Antibody variants against a Gadus barrier-to-autointegration factor-like protein

The starting design was an antibody Fv modelled against a largely helical surface of the barrier-to-autointegration factor-like protein from Gadus.

Target sequence: MATTTKKHADLVSEPLGRKRSDALPGIGNVLGERLVTNGFEKASMVVGQYMVLGKDEVRFNRWLHDTSGANNKQQYDCHKAIKEWTDSYM

Starting design: VH: EVQLVQSGAEVKKPGSSVKVSCKASGGIFRLHLYSWVRQAPGQGLEWMGAILLLLDMTNYAQKFQGRVTITADESTSTAYMELSSLRSEDTAVYYCARSGDLGSPLDYWGQGTLVTVSS VL: NFMLTQPHSVSESPGKTVTISCTRSSGSIDSVYLQWYQQRPGSAPTTVIYEGSKRPSGVPDRFSGSIDSSSNSASLTISGLKTEDEADYYCQSIDLSTWHKIFGGGTKLTVL

Predicted structure:
């Protein structure tokens, strides 16, 4: 199982491809399964939701908490990586 | 300047398939959402689905799930919509339309492609 | 998915004001995702209002949009009505759970 630092580096350095949601920093097996249950099984789907929410940190973090149960640290780690990825690839 | 140029009108028999193309110019093709919207004669606009290559995402309206296939070729900046098992009710003008991202308005529209399905 | 309901037609005289409603069937209407399109006969639609109330460049300020949370509806208002405004008008939103784009049924505006 990769650390948050490794997940971040891996995510921001390449296209998302078919990565699962638990490849996102801050999202482990438990939160990943909750995302799958709510229809967000791929990392690209979580990034897509970030875009739909207008790339707004507060809206995204609220959604991530409500959908996965992510705590503040997990929200920060996930949002930071997704923001960096979208800034690089958009 | 952004332009969406669609393939020409088609006449099809019931039970066949049609594939409409939409060539885009302007901008970076993989960064934009390309939607397909149809309009039967005298009727309203109906969203069929969309593709966004940036996210490897293809999305279909429930009504068309199983009959529509939306694809794209980045090397030619062309989106495609294929509708199978055609019926007379599928007679419509088919538009491609581009939005900046998933939540943005459909700001650029192709000229439309009339598909006529006649028995 | 939710539905967006519009009146089938509205009419009004030149120089007057018309309002076209767009009511969302379930879930709260959100201006951030609410668009209005104008479609003249034989032409593709064009955006006249986005994000509930904003106008694209080139759209006259006599076109305005608003949200009424109590009725769960959006409105397109066209003041100083001109014969060139005769068209079909569609509201559109997005379902955040499916990312499907949802159009209203459309409203034919006649300028008498």

HC and LC mark the antibody's heavy and light chain residues, numbered sequentially along each chain; unmarked residues belong to the target. HC L102 and LC Y33, L96 and W99 gathered around the target's V52, while HC L31, L54 and L55 covered a patch formed by V47, M51, W85 and M90.

Structures and effects on binding were all computed rather than measured. Each variant was made from and compared with the template, the best design up to that point, and its mutations were kept only where stated.

1. The first variant changed L to P at HC position 102, in CDR-H3, where leucine lay against G48 and V52. Predicted binding was about the same. Proline touched M51 and V52, and LC L96 lost its contact with V52, so gains and losses may have balanced.

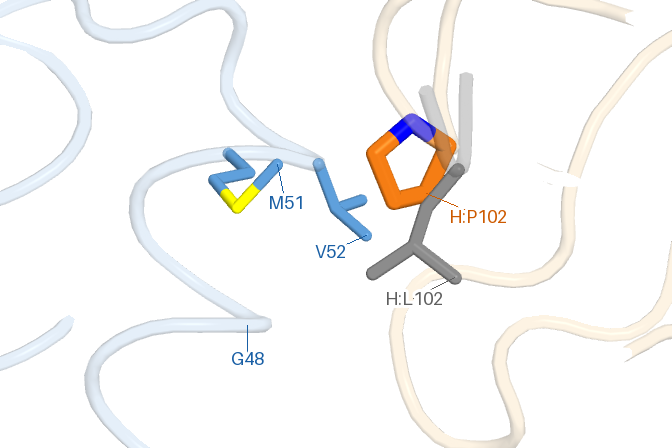
L to P at HC position 102 near G48, M51 and V52, with the old side chain gray, the new one orange and target residues blue. Each close-up shows one of several predicted models, with close polar atoms joined by dashes; the text counts only contacts that most of the models share.

2. The same leucine over G48 and V52 was mutated from L to R at HC position 102. Predicted affinity decreased sharply. No reliable pose emerged, but a long, charged side chain probably suited this nonpolar patch poorly.

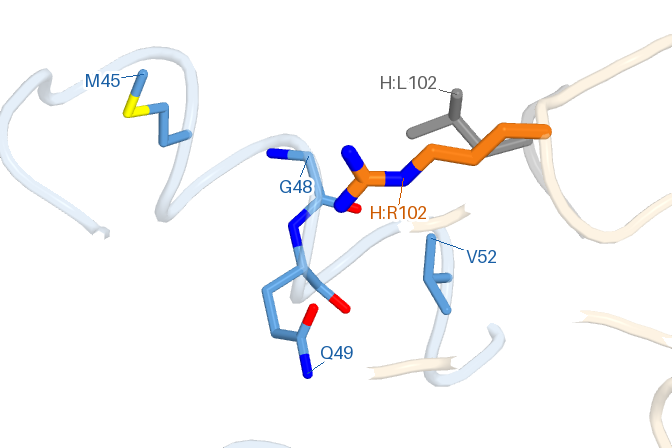
L to R at HC position 102, laid onto the template's pose, with M45, G48, Q49 and V52.

3. In CDR-H2, L to N at HC position 54 replaced a leucine resting on W85 and M90. The variant was predicted to bind more weakly. Its placement was uncertain, though a polar amide would plausibly be a poorer partner for these hydrophobic residues.

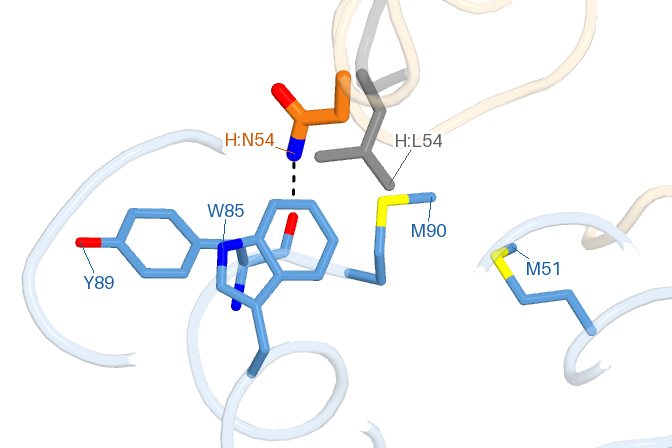
L to N at HC position 54, beside W85, Y89 and M90.

4. W to M at LC position 99, in CDR-L3, removed a tryptophan that covered M45, G48, Q49 and V52 and hydrogen-bonded to Q49. Predicted binding was much weaker. The complex could not be modelled with confidence; methionine likely replaced neither the broad ring nor its hydrogen bond donor.

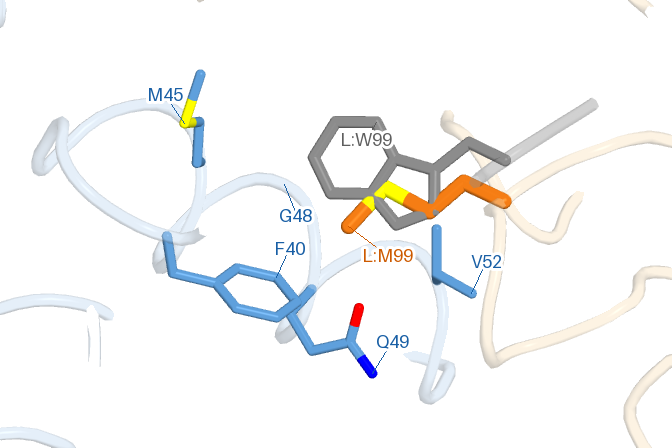
W to M at LC position 99, with M45, G48, Q49 and V52.

5. W to Y at LC position 99 put a different aromatic ring in place of that tryptophan and its bond to Q49. Predicted affinity decreased. There was no dependable pose to inspect, but the milder loss than with methionine suggested that a ring offered partial compensation.

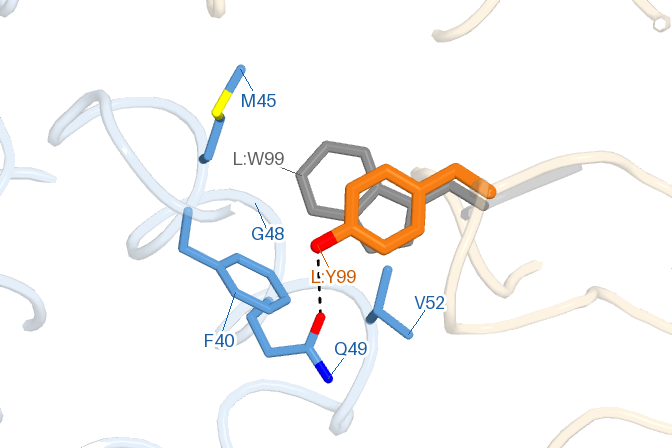
W to Y at LC position 99, with M45, G48, Q49 and V52.

6. L to I at HC position 54 reshaped the side chain lying on W85 and M90. Predicted affinity was essentially unchanged. Isoleucine only grazed W85, Y89 and M90. Set beside the asparagine result, this suggested that hydrophobic character mattered more here than exact shape.

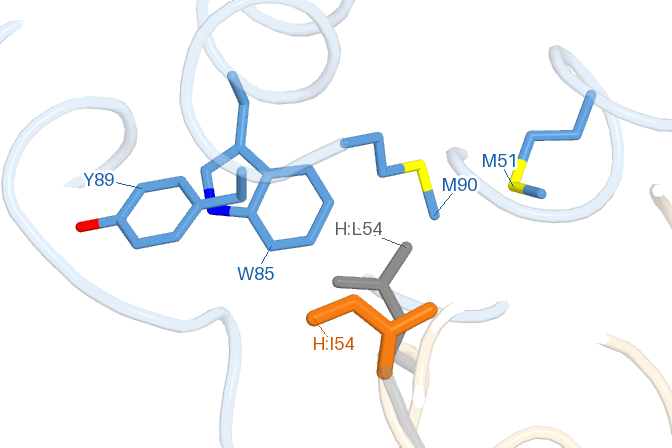
L to I at HC position 54, near W85, Y89 and M90.

7. L to V at LC position 96 shortened a CDR-L3 side chain that touched V52. The variant was predicted to bind much more tightly and became the template. Valine reached both V52 and L53. HC D101 gained a salt bridge to K55 and contact with M90, and HC L102 reached M51, although LC Y33 lost its hydrogen bond to the V52 backbone. The smaller side chain may have let both chains settle more favorably.

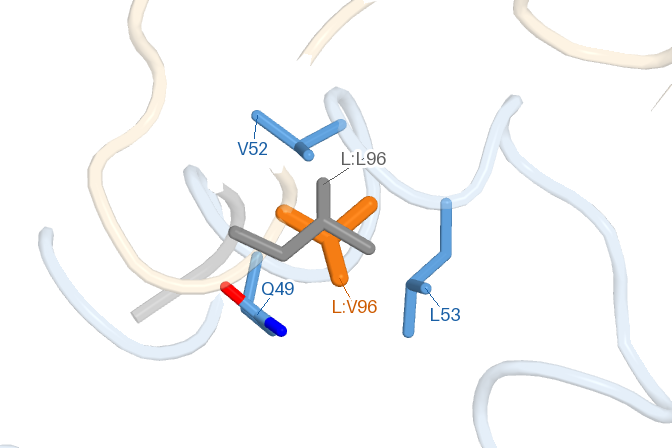
L to V at LC position 96, with Q49, V52 and L53.

8. This variant combined L to N at HC position 55 with G to Y at HC position 103. In the template, the leucine touched S44, V47 and M51, and the glycine skimmed M51 and V52. The modelled interface deteriorated greatly, leaving no trustworthy pose. Lost hydrophobic packing, crowding by tyrosine or both could have been responsible.

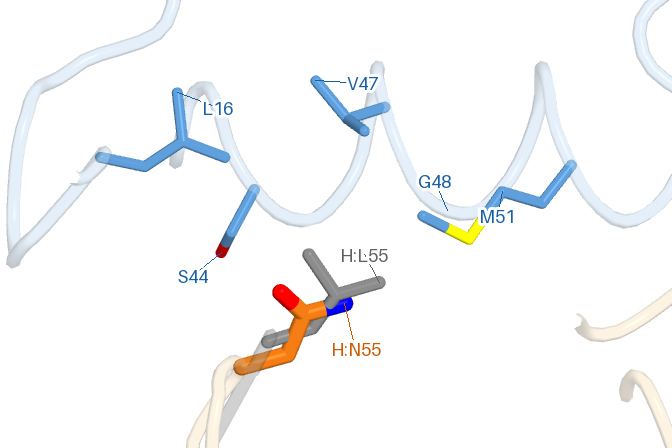
L to N at HC position 55, laid onto the template's pose, with S44, V47 and M51.

9. L to I at HC position 102 moved the branch point of the side chain covering G48, M51 and V52. Predicted binding was weaker. Isoleucine touched the same residues, so the contacts did not explain the loss; branching nearer the backbone may have fitted less comfortably.

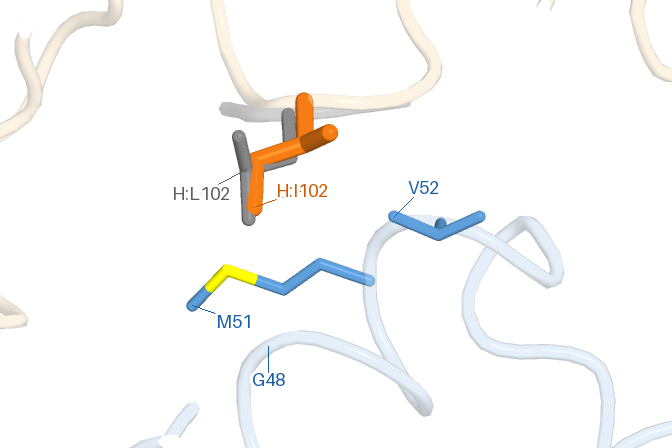
L to I at HC position 102, beside G48, M51 and V52.

10. V to Q at LC position 96 replaced the valine lying against V52 and L53. Predicted affinity decreased steeply. Glutamine kept only the V52 contact, consistent with a site that preferred a short, nonpolar side chain.

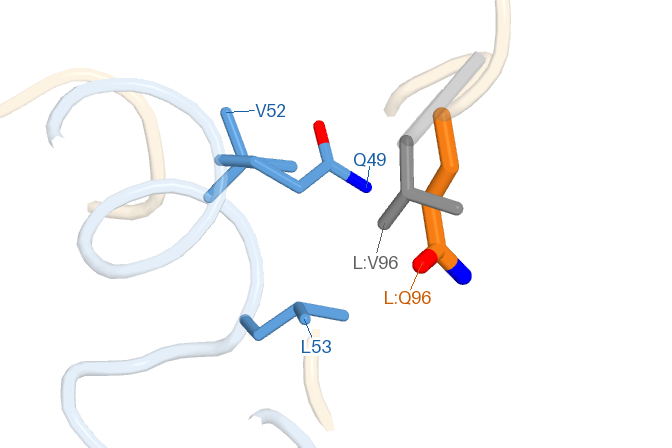
V to Q at LC position 96, near Q49, V52 and L53.

11. G to L at HC position 100 added a side chain where CDR-H3 just brushed M90. The modelled interface was no better or worse overall. Leucine also made only glancing contact with M90, so its bulk apparently found little to engage.

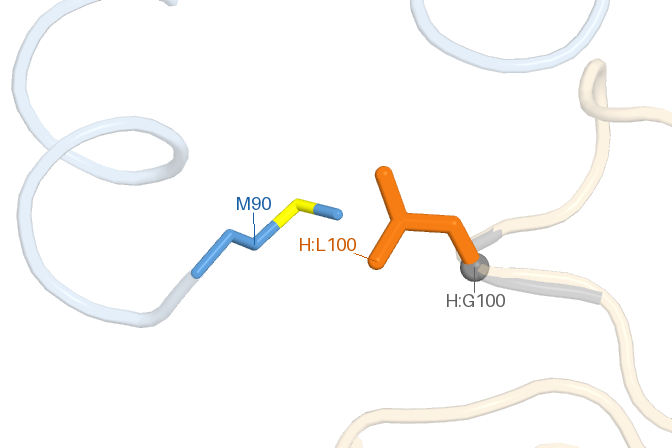
G to L at HC position 100, with M90.

12. In CDR-H1, L to K at HC position 31 replaced a leucine that now had little contact with Y89 and M90. Predicted binding was stronger, and the mutation was carried forward. Lysine lay against both residues, while HC L55 lost contact with V47 and HC D101 with M90. Its long, flexible chain may have reached the target's C-terminal end more easily.

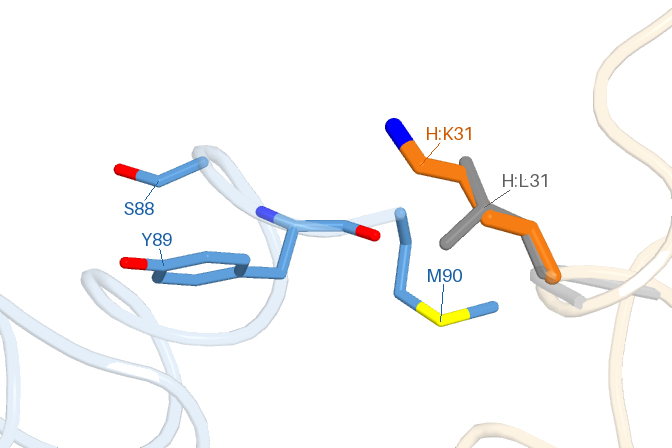
L to K at HC position 31, with S88, Y89 and M90.

13. L to I at HC position 54 was paired with W to R at LC position 99. The leucine touched W85 and M90; the tryptophan spanned M45, G48, Q49 and V52. The variant was predicted to bind far more weakly and could not be placed reliably. Since the isoleucine alone had been neutral earlier, replacing the tryptophan was the likelier cause.

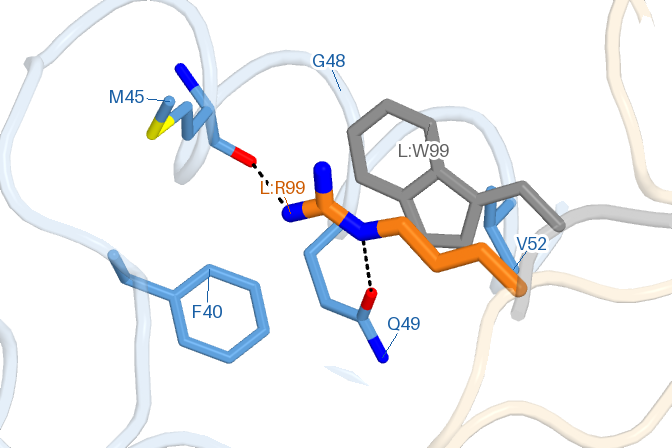
W to R at LC position 99, near M45, G48, Q49 and V52.

14. D to E at LC position 30, in CDR-L1, accompanied V to N at LC position 96. The aspartate formed a salt bridge with R59, while the valine touched V52 and L53 and hydrogen-bonded through its backbone to Q49. The modelled interface deteriorated. Both polar interactions survived and LC Y33 gained contact with V52, but asparagine lacked valine's packing. That loss was a plausible cause, although neither mutation was tested alone.

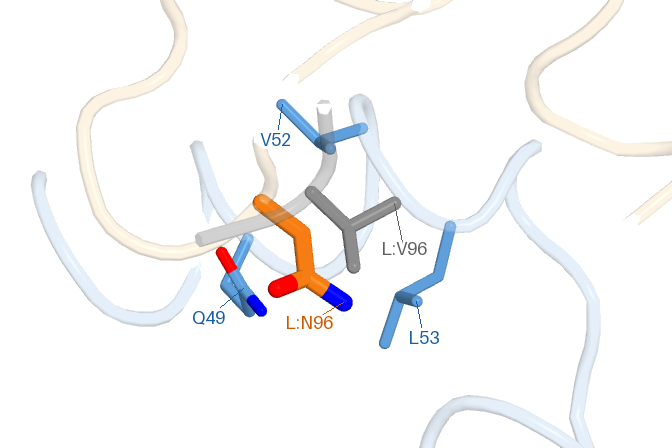
V to N at LC position 96, beside Q49, V52 and L53.

15. L to F at HC position 102 introduced a ring where leucine met G48, M51 and V52. Predicted binding was far weaker. Phenylalanine touched only V52, and HC D101 lost its salt bridge to K55, though LC I94 gained contact with V52. The ring was probably too bulky to sit as leucine had.

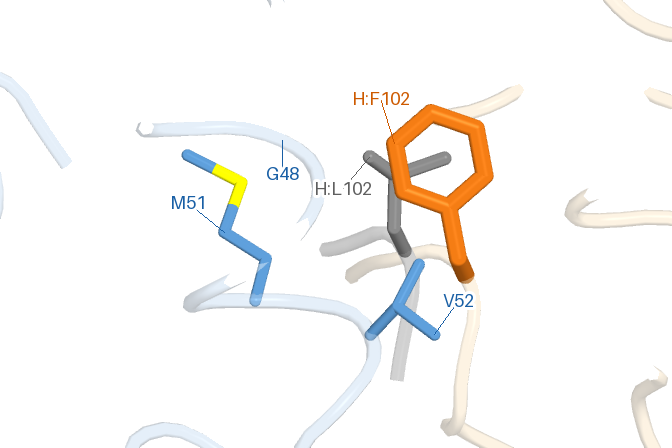
L to F at HC position 102, with G48, M51 and V52.

16. L to P at HC position 55 came with Y to F at LC position 33. The leucine contacted S44, M51 and W85, and the tyrosine contacted L53. Predicted affinity decreased greatly, and the pose was uncertain. Proline may have distorted CDR-H2, but its effect could not be separated from removal of the tyrosine hydroxyl.

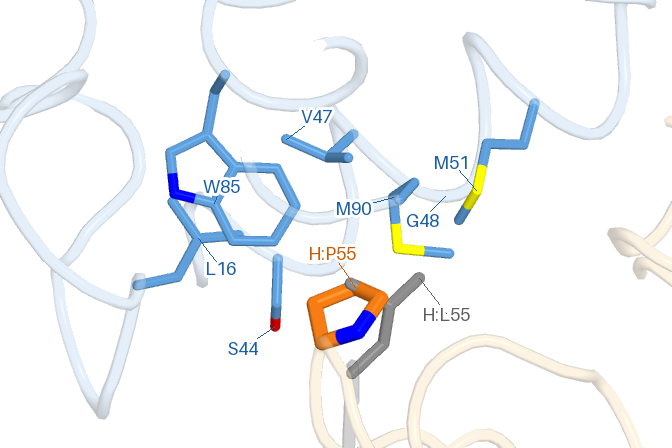
L to P at HC position 55, near S44, V47, M51 and W85.

17. L to F at HC position 52 was combined with L to I at HC position 54. The first leucine hardly reached M51, and the second rested on W85 and M90. Predicted affinity increased, and both mutations entered the template. Phenylalanine lay against M51 and M90, while isoleucine retained W85 and M90. Because the isoleucine had been neutral in the starting design, the gain probably came from the ring filling space between the methionines, though a joint effect remained possible.

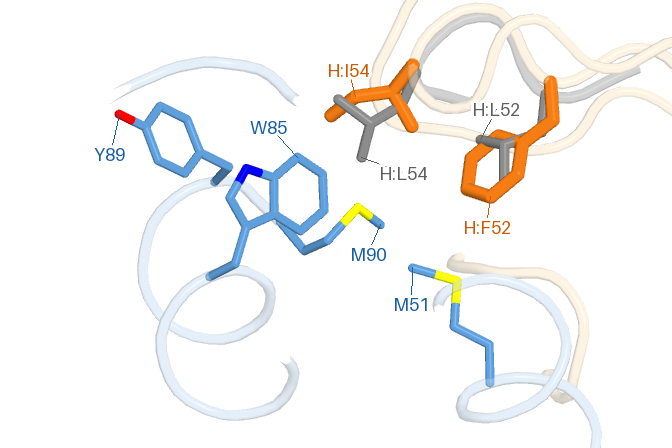
L to F at HC position 52 and L to I at HC position 54, with M51, W85, Y89 and M90.

18. G to R at HC position 103 replaced the glycine that lightly touched M51 and V52. The modelled interface deteriorated severely. Arginine contacted V52 and G54, and LC Y33 gained a hydrogen bond to the V52 backbone. However, HC D101 lost its M51 contact and K55 salt bridge, and HC K31 lost a hydrogen bond to the Y89 backbone. Making room for arginine likely displaced the heavy chain loops.

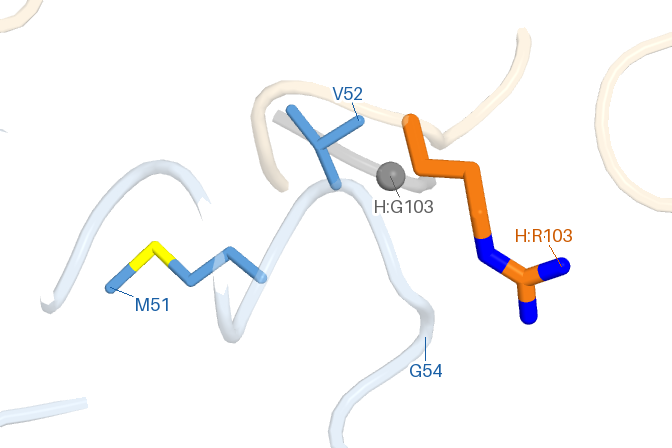
G to R at HC position 103, beside M51, V52 and G54.

The best design was variant 17, predicted to bind much more tightly than the start. It carried L to V at LC position 96, L to K at HC position 31, L to F at HC position 52 and L to I at HC position 54.

Final design: VH: EVQLVQSGAEVKKPGSSVKVSCKASGGIFRKHLYSWVRQAPGQGLEWMGAIFLILDMTNYAQKFQGRVTITADESTSTAYMELSSLRSEDTAVYYCARSGDLGSPLDYWGQGTLVTVSS VL: NFMLTQPHSVSESPGKTVTISCTRSSGSIDSVYLQWYQQRPGSAPTTVIYEGSKRPSGVPDRFSGSIDSSSNSASLTISGLKTEDEADYYCQSIDVSTWHKIFGGGTKLTVL

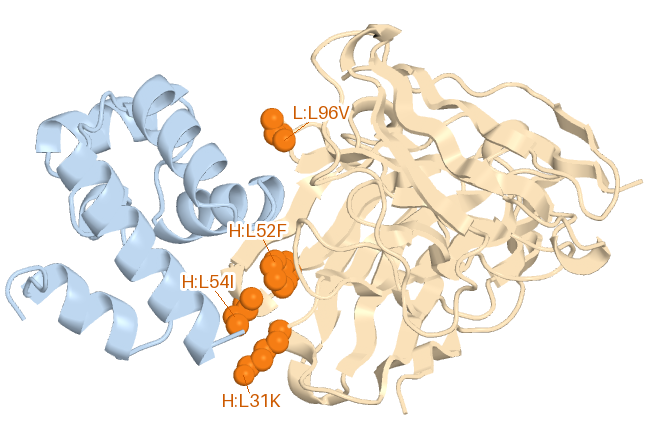
The final complex, with the target pale blue, the antibody pale orange and side chains that differ from the start as orange spheres.

The predictions favored closely fitted hydrophobic cover for the target helix bearing G48, Q49, M51, V52 and L53. That meant tryptophan at LC position 99, with its hydrogen bond to Q49, compact valine at LC position 96, and leucine at HC position 102, where proline was also tolerated in the starting design. Toward W85, Y89 and M90, they favored lysine at HC position 31, leucine or isoleucine at HC position 54, and probably an aromatic ring at HC position 52. Salt bridges flanked this core, joining HC D56 to K42, HC D101 to K55 and LC D30 to R59.

The predictions argued against polar amides at HC position 54 or LC position 96, replacing LC W99, and arginine, phenylalanine or isoleucine at HC position 102. They also favored leaving HC G103 small and, on the less certain evidence of paired mutations, retaining HC L55.